# Shaping a nanobody against ribosomal protein L29

Our target is the 50S ribosomal protein L29 from Bacillaceae: MCKVASDLKNGLNLSEQTMDDLKARYHVLMKELKTAREAFQFERTSSVKMEMVYIIEELKNRKVKKEEQS

Our starting binder is a nanobody: QVQLVQSGGGLVQAGGSLRLSCAASVRLFGLIGNGWYRQAPGKQRELVADINIFGVTKYADSGKGRFTISRDNAKNTVYLQMNRLKPEDTAVYYCHALWLENGLEEAWGQGTQVTVSS

Predicted structure:
């Protein structure tokens, strides 16, 4: 992962956020994605998608860890 | 109570094609993605393909180049197009959905048998 993408991920501190916080952020990002695409803000669209992917990865990692501990 | 209803399996000769369908009983507002898994007798369930809400797909090596996952959001339906089928593709195929509701929620379809004869 390149330095810029790693810096974004680290700045989000996703592993420290509650499930409710991640859910709320995900839905906000879904709305931001729609707005950015309609405004042809391609760099904004790419950034929003990247953050949503990181949230999805964090949620999947939590599911795997939960299954390994049970 | 989300139910995933599968259709489209059956018996086909090697080299043939099948299209599997999986419809959700309700719209999943916090949808994250869908997947197809398969399980042959005596083997572990394995991922075949998945697709996220952006349309980005991933495929297991066993079906890469032959299988295509797609989603019709208006119909709440995910598809698996399987081409050039081989006897080793014989398995029960399960669709999967992952979404955010009270937490990370998942559901599985009932399974559909795919049998590929030589």
């Amino acid at each position: 992962m390149c330095k810029v993408a790693s810096d974004l991920k680290n700045g989000l501190n996703l592993s420290e956020q509650t499930m409710d916080d991640l859910k709320a952020r995900y839905h906000v990002l879904m709305k931001e994605l729609k707005t950015a695409r309609e405004a042809f803000q391609f760099e904004r669209t790419s950034s929003v998608k990247m953050e949503m992917v990181y949230i999805i990865e964090e949620l999947k990692n939590r599911k795997v860890k939960k299954e390994e501990q049970s | 109570q989300v139910q995933l209803v599968q259709s489209g399996g059956g018996l086909v000769q090697a080299g043939g094609s099948l299209r599997l369908s999986c419809a959700a009983s309700v719209r999943l507002f916090g949808l994250i993605g869908n997947g197809w898994y398969r399980q042959a007798p005596g083997k572990q369930r394995e991922l075949v393909a998945d697709i996220n809400i952006f349309g980005v797909t991933k495929y297991a090596d066993s079906g890469k180049g032959r299988f295509t996952i797609s989603r019709d959001n208006a119909k709440n339906t995910v598809y698996l197009q399987m081409n050039r089928l081989k006897p080793e593709d014989t398995a029960v195929y399960y669709c999967h959905a992952l979404w955010l509701e009270n937490g990370l929620e998942e559901a599985w379809g009932q399974g559909t048998q795919v049998t590929v004869s030589s």

The site is a helical surface where the target's Y26, M30, L33, M52, V53, I56 and L59 lie among charged residues such as K23, R37, K60 and K63. Numbering runs sequentially along each chain, with no antibody scheme. All structures and binding changes here come from a model's predictions, not from measurement. We begin without a reliable pose and compare each mutant with the current lead.

## L98Y

The L98Y mutant's predicted binding parallels that of the starting design. With either leucine or tyrosine at this CDR3 position, the nanobody finds no convincing pose, so we have no contacts to interpret. We keep the starting sequence.

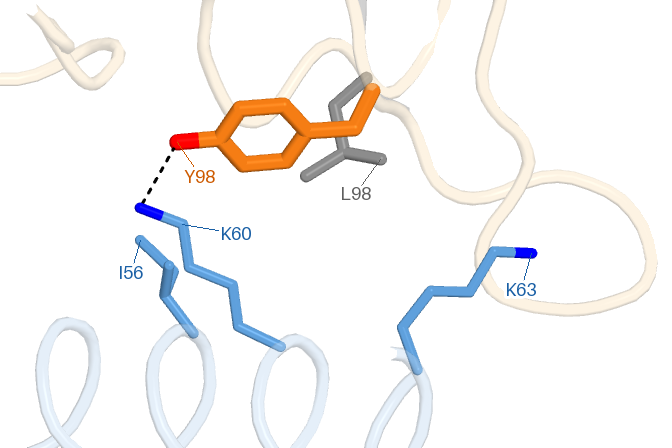
L98Y near the target's I56, K60 and K63, with the old side chain gray, the new one orange and target residues blue. Dashes in these pictures mark polar contacts in a single prediction; the text counts only contacts that most of the models share.

## I53K

We change the binder with I53K, in CDR2, and the predicted outcome is an improvement. A pose emerges, with the lysine resting against the target's I56. Lysine has a long hydrocarbon stem, which may cover that nonpolar surface while its charge stays in water. This becomes the current lead.

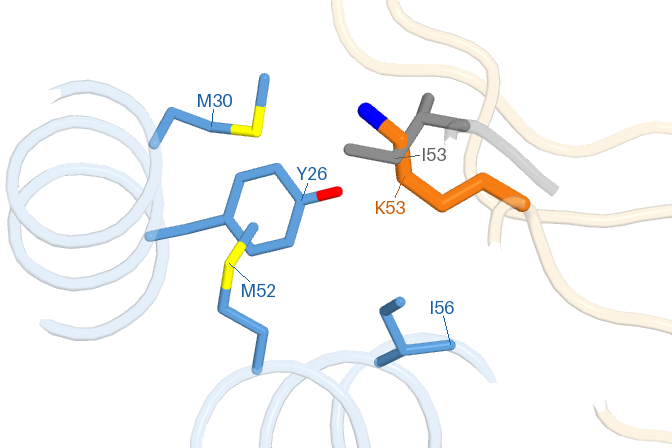
I53K with the target's Y26, M30, M52 and I56.

## N52D/K58N

Here N52D/K58N lowers predicted binding sharply. In the lead's CDR2, N52 lies against the target's I56, and K58 forms a salt bridge with the target's E57. The mutant has no reliable pose. Placing a charge beside a nonpolar residue could be costly, as could losing the bridge, but we cannot separate the two. We keep neither mutation.

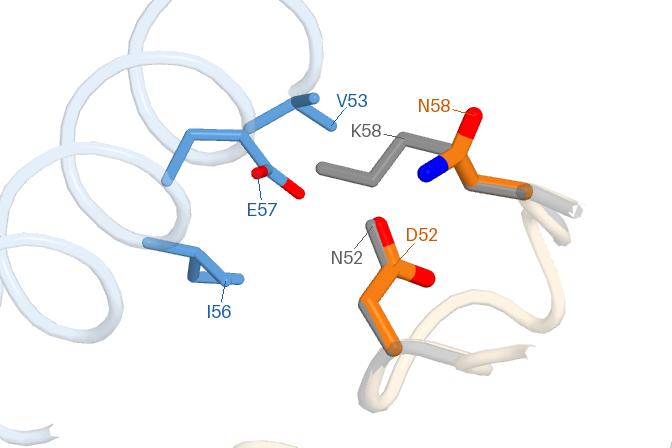
N52D/K58N laid onto the earlier pose, with the target's V53, I56 and E57.

## K53I/V56G

The K53I/V56G mutant underperforms the current lead in predicted binding. Lysine 53 touches the target's I56, whereas the restored isoleucine only grazes Y26 and M52. The binder's position 56, also in CDR2, makes no steady contact either way.

The pose shifts, breaking the bridge from binder D50 to target K60 and lifting binder F54 off I56 and L104 off M19. The reversal fits what we saw with I53K, though glycine may also loosen the loop. The lead stays.

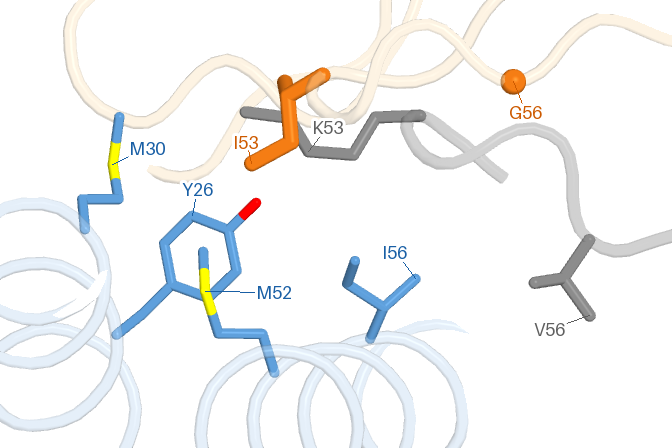
K53I/V56G with the target's Y26, M30, M52 and I56.

## I32W/E106D

Next comes I32W/E106D, and the computed result is better binding. In CDR1, isoleucine 32 touches the target's I56, while the broad tryptophan ring also reaches Y26, M52 and V53. In CDR3, aspartate 106 keeps glutamate's contact with the target's K63 and adds a salt bridge to it, though it remains near the like-charged E67.

The pose moves: binder L104 gains the target's K60, binder F54 leaves V53 and I56, and the D50 bridge to K60 is lost. Either mutation could be helping, and both go forward.

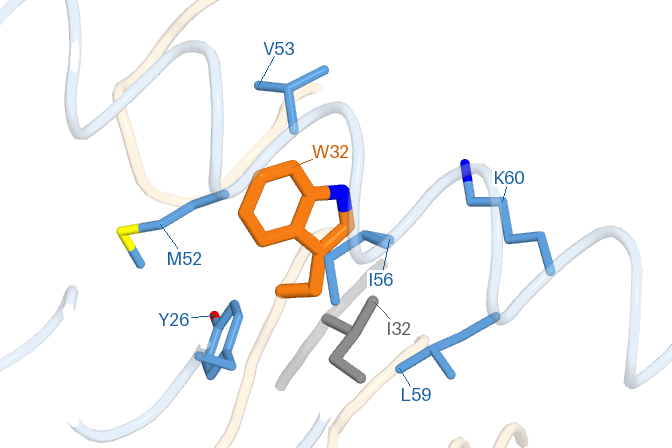
I32W with the target's Y26, M52, V53, I56, L59 and K60.

## K53F/L100I

Here K53F/L100I raises predicted binding. In the current pose, lysine 53 lies on the target's M30, and phenylalanine extends that contact to L33 and M52, a nonpolar patch well suited to a ring. In CDR3, leucine 100 touches the target's Y26, while isoleucine also meets K23, I56 and L59.

Binder L31 gains a backbone hydrogen bond to Y26, and binder F54 gains one to R37 along with contact to V53. W32 gives up Y26, M52 and V53. The nonpolar coverage seems better shared among the loops, and we carry the pair forward.

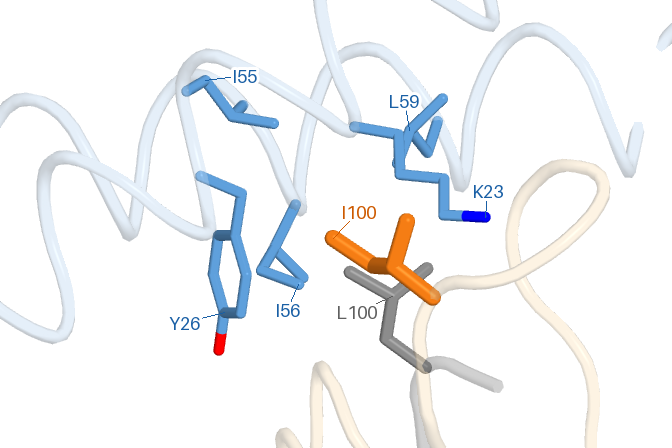
L100I with the target's K23, Y26, I55, I56 and L59.

## W32I

The W32I mutant falls far below the current lead in predicted binding. Both side chains touch the target's I56, so the direct contact explains little. In CDR3, however, I100 loses I56, and L104 trades its backbone hydrogen bond to K63 for simple packing. Tryptophan's bulk may help position the neighboring loop, and we retain it.

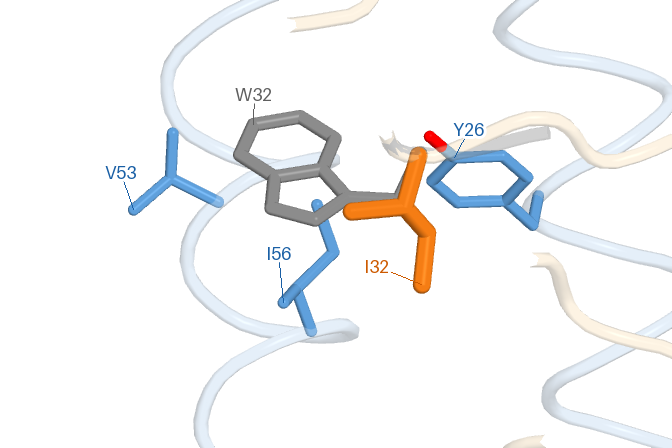
W32I with the target's Y26, V53 and I56.

## F29E

We make the CDR1 mutation F29E, and the predicted outcome is a steep decline. Phenylalanine only brushes the target's H27, yet with glutamate there is no dependable pose. So faint a contact does not account for this, though the ring might support the loop's own shape. F29 stays.

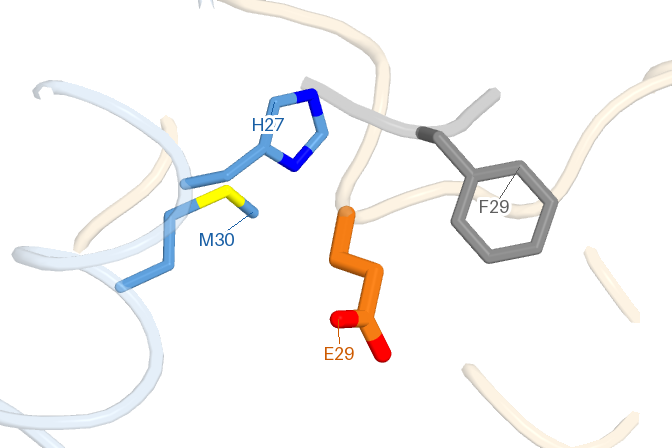
F29E laid onto the earlier pose, with the target's H27 and M30.

## V56I

Here V56I keeps predicted binding about steady. Neither valine nor isoleucine at this CDR2 position holds a contact with the target, so the extra carbon apparently has little to do. The lead keeps valine.

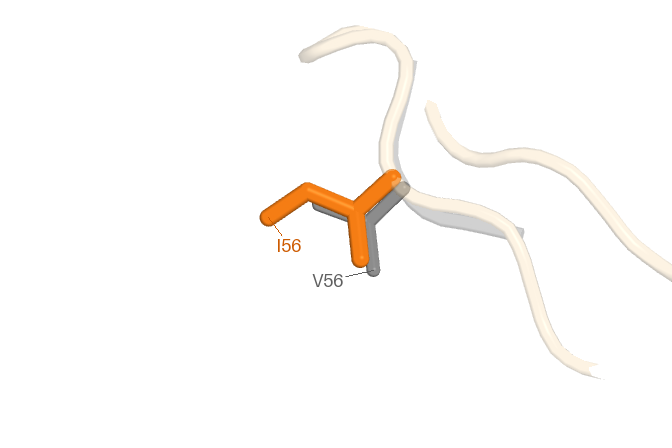
V56I, with no target residue close enough to be drawn.

## W32I/V56I

The W32I/V56I mutant trails the current lead badly in predicted binding. Isoleucine 32 touches the target's Y26 and K60 as well as tryptophan's partner, I56, and the binder's new isoleucine 56 grazes V53. Meanwhile binder F53 loses L33, F54 loses its hydrogen bond to R37, and I100 loses the target's I56.

The single mutants point to W32I as the likely cause. Notice that a residue can gain contacts while the interface around it suffers. The lead is unchanged.

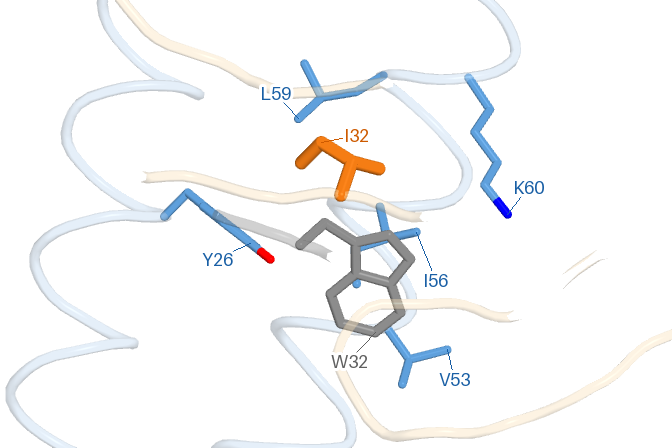
W32I in the double mutant, with the target's Y26, V53, I56, L59 and K60.

## W32G

With W32G, the predicted outcome is a large drop. Glycine removes the side chain that rests on the target's I56 and makes CDR1 more flexible, and no reliable pose remains. Together with the isoleucine mutants, this suggests that the position needs bulk. We stay with tryptophan.

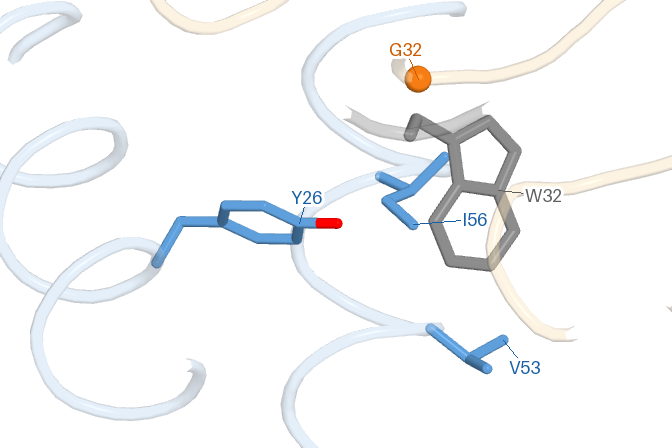
W32G with the target's Y26, V53 and I56.

## L31N

Here L31N greatly weakens predicted binding. The backbone hydrogen bond from this CDR1 residue to the target's Y26 survives, so the contacts leave the result unexplained. Perhaps a polar amide suits these surroundings less well than leucine does. We keep L31.

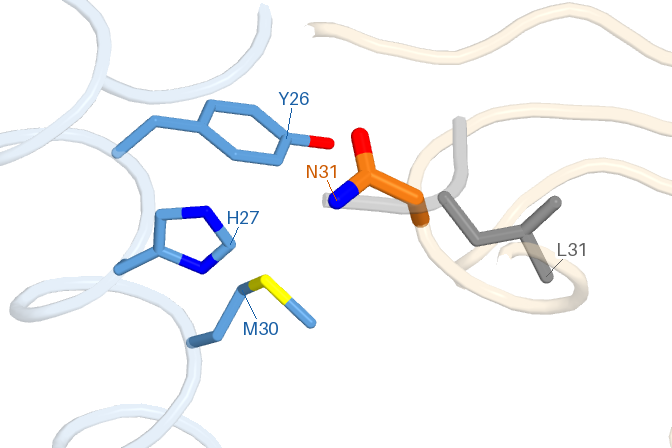
L31N with the target's Y26, H27 and M30.

## E101Q

The E101Q mutant underperforms the current lead in modelled binding. Glutamate 101, in CDR3, forms a salt bridge with the target's K23, whereas glutamine hardly reaches it. The two side chains are nearly the same size, so the lost charge is the likely reason. E101 remains.

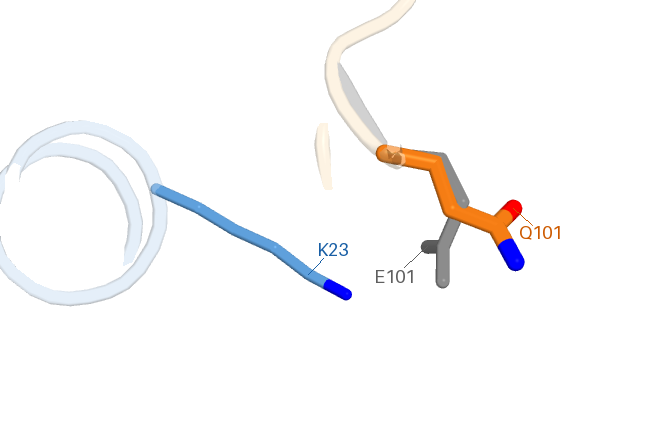
E101Q with the target's K23.

## I100V

We trim the binder with I100V, and the predicted outcome is an improvement. Valine keeps the contacts with the target's K23, Y26 and L59 but gives up I56. The contacts alone do not explain the gain, though a shorter side chain may sit more comfortably here. This mutant becomes the current lead.

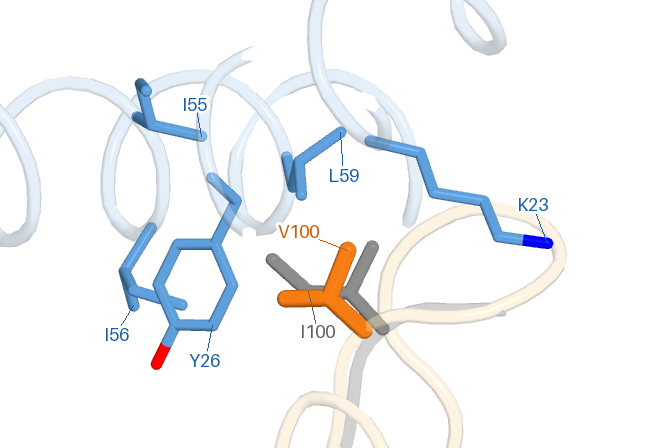
I100V with the target's K23, Y26, I55, I56 and L59.

## F54G/V100L

Here F54G/V100L cuts predicted binding severely. In the lead, F54 of CDR2 covers the target's L33, K49, M52 and V53 and makes a backbone hydrogen bond to R37, while V100 meets K23, Y26 and L59. The mutant has no trustworthy pose. Removing the ring is a plausible cause, but leucine may also fit poorly. We adopt neither.

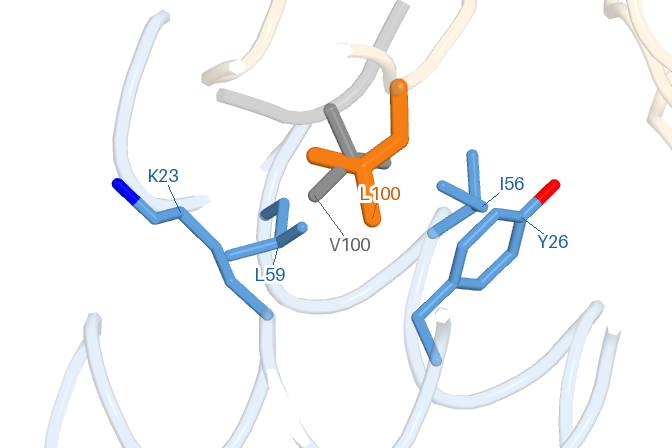
V100L with the target's K23, Y26, I56 and L59.

## F29E/W32I

The F29E/W32I mutant falls well short of the current lead, with far weaker predicted binding. CDR1 loses both the ring that brushes the target's H27 and the ring that rests on I56, and no settled pose is found. Each mutation was already costly alone, and we set the pair aside.

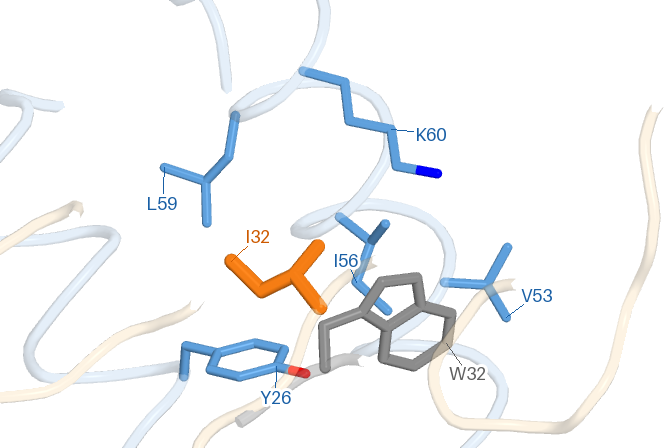
W32I in this pairing, with the target's Y26, V53, I56, L59 and K60.

## What this target wants

The best design overall is the lead that emerges from I100V, carrying I32W/I53F/L100V/E106D relative to the start. Its predicted binding is far better than the starting design's, and its interface is modelled with confidence.

Here is its sequence: QVQLVQSGGGLVQAGGSLRLSCAASVRLFGLWGNGWYRQAPGKQRELVADINFFGVTKYADSGKGRFTISRDNAKNTVYLQMNRLKPEDTAVYYCHALWVENGLEDAWGQGTQVTVSS

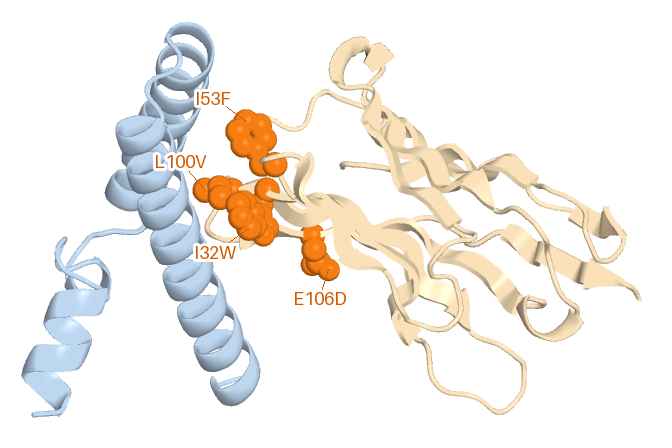
The whole final complex, with the target pale blue, the binder pale orange and the side chains that differ from the start as orange spheres.

The predictions favor a nonpolar center built from all three loops. Binder F53 and F54 lay aromatic rings across the target's M30, L33, M52 and V53, although neither was tested alone. Position 32 favors bulky tryptophan against I56, and position 100 favors compact valine against K23, Y26 and L59. Binder L104 adds packing on L59 and K60.

Around that center, the predictions favor acids facing the target's lysines: E101 with K23 and, less directly tested, D106 with K63. Backbone hydrogen bonds from binder L31, F54 and L104 reach the target's Y26, R37 and K63, respectively.

They disfavor shrinking W32, neutralizing E101, and replacing F29 with glutamate or L31 with asparagine. Those last two remind us that a side chain with little visible contact can still matter to predicted binding.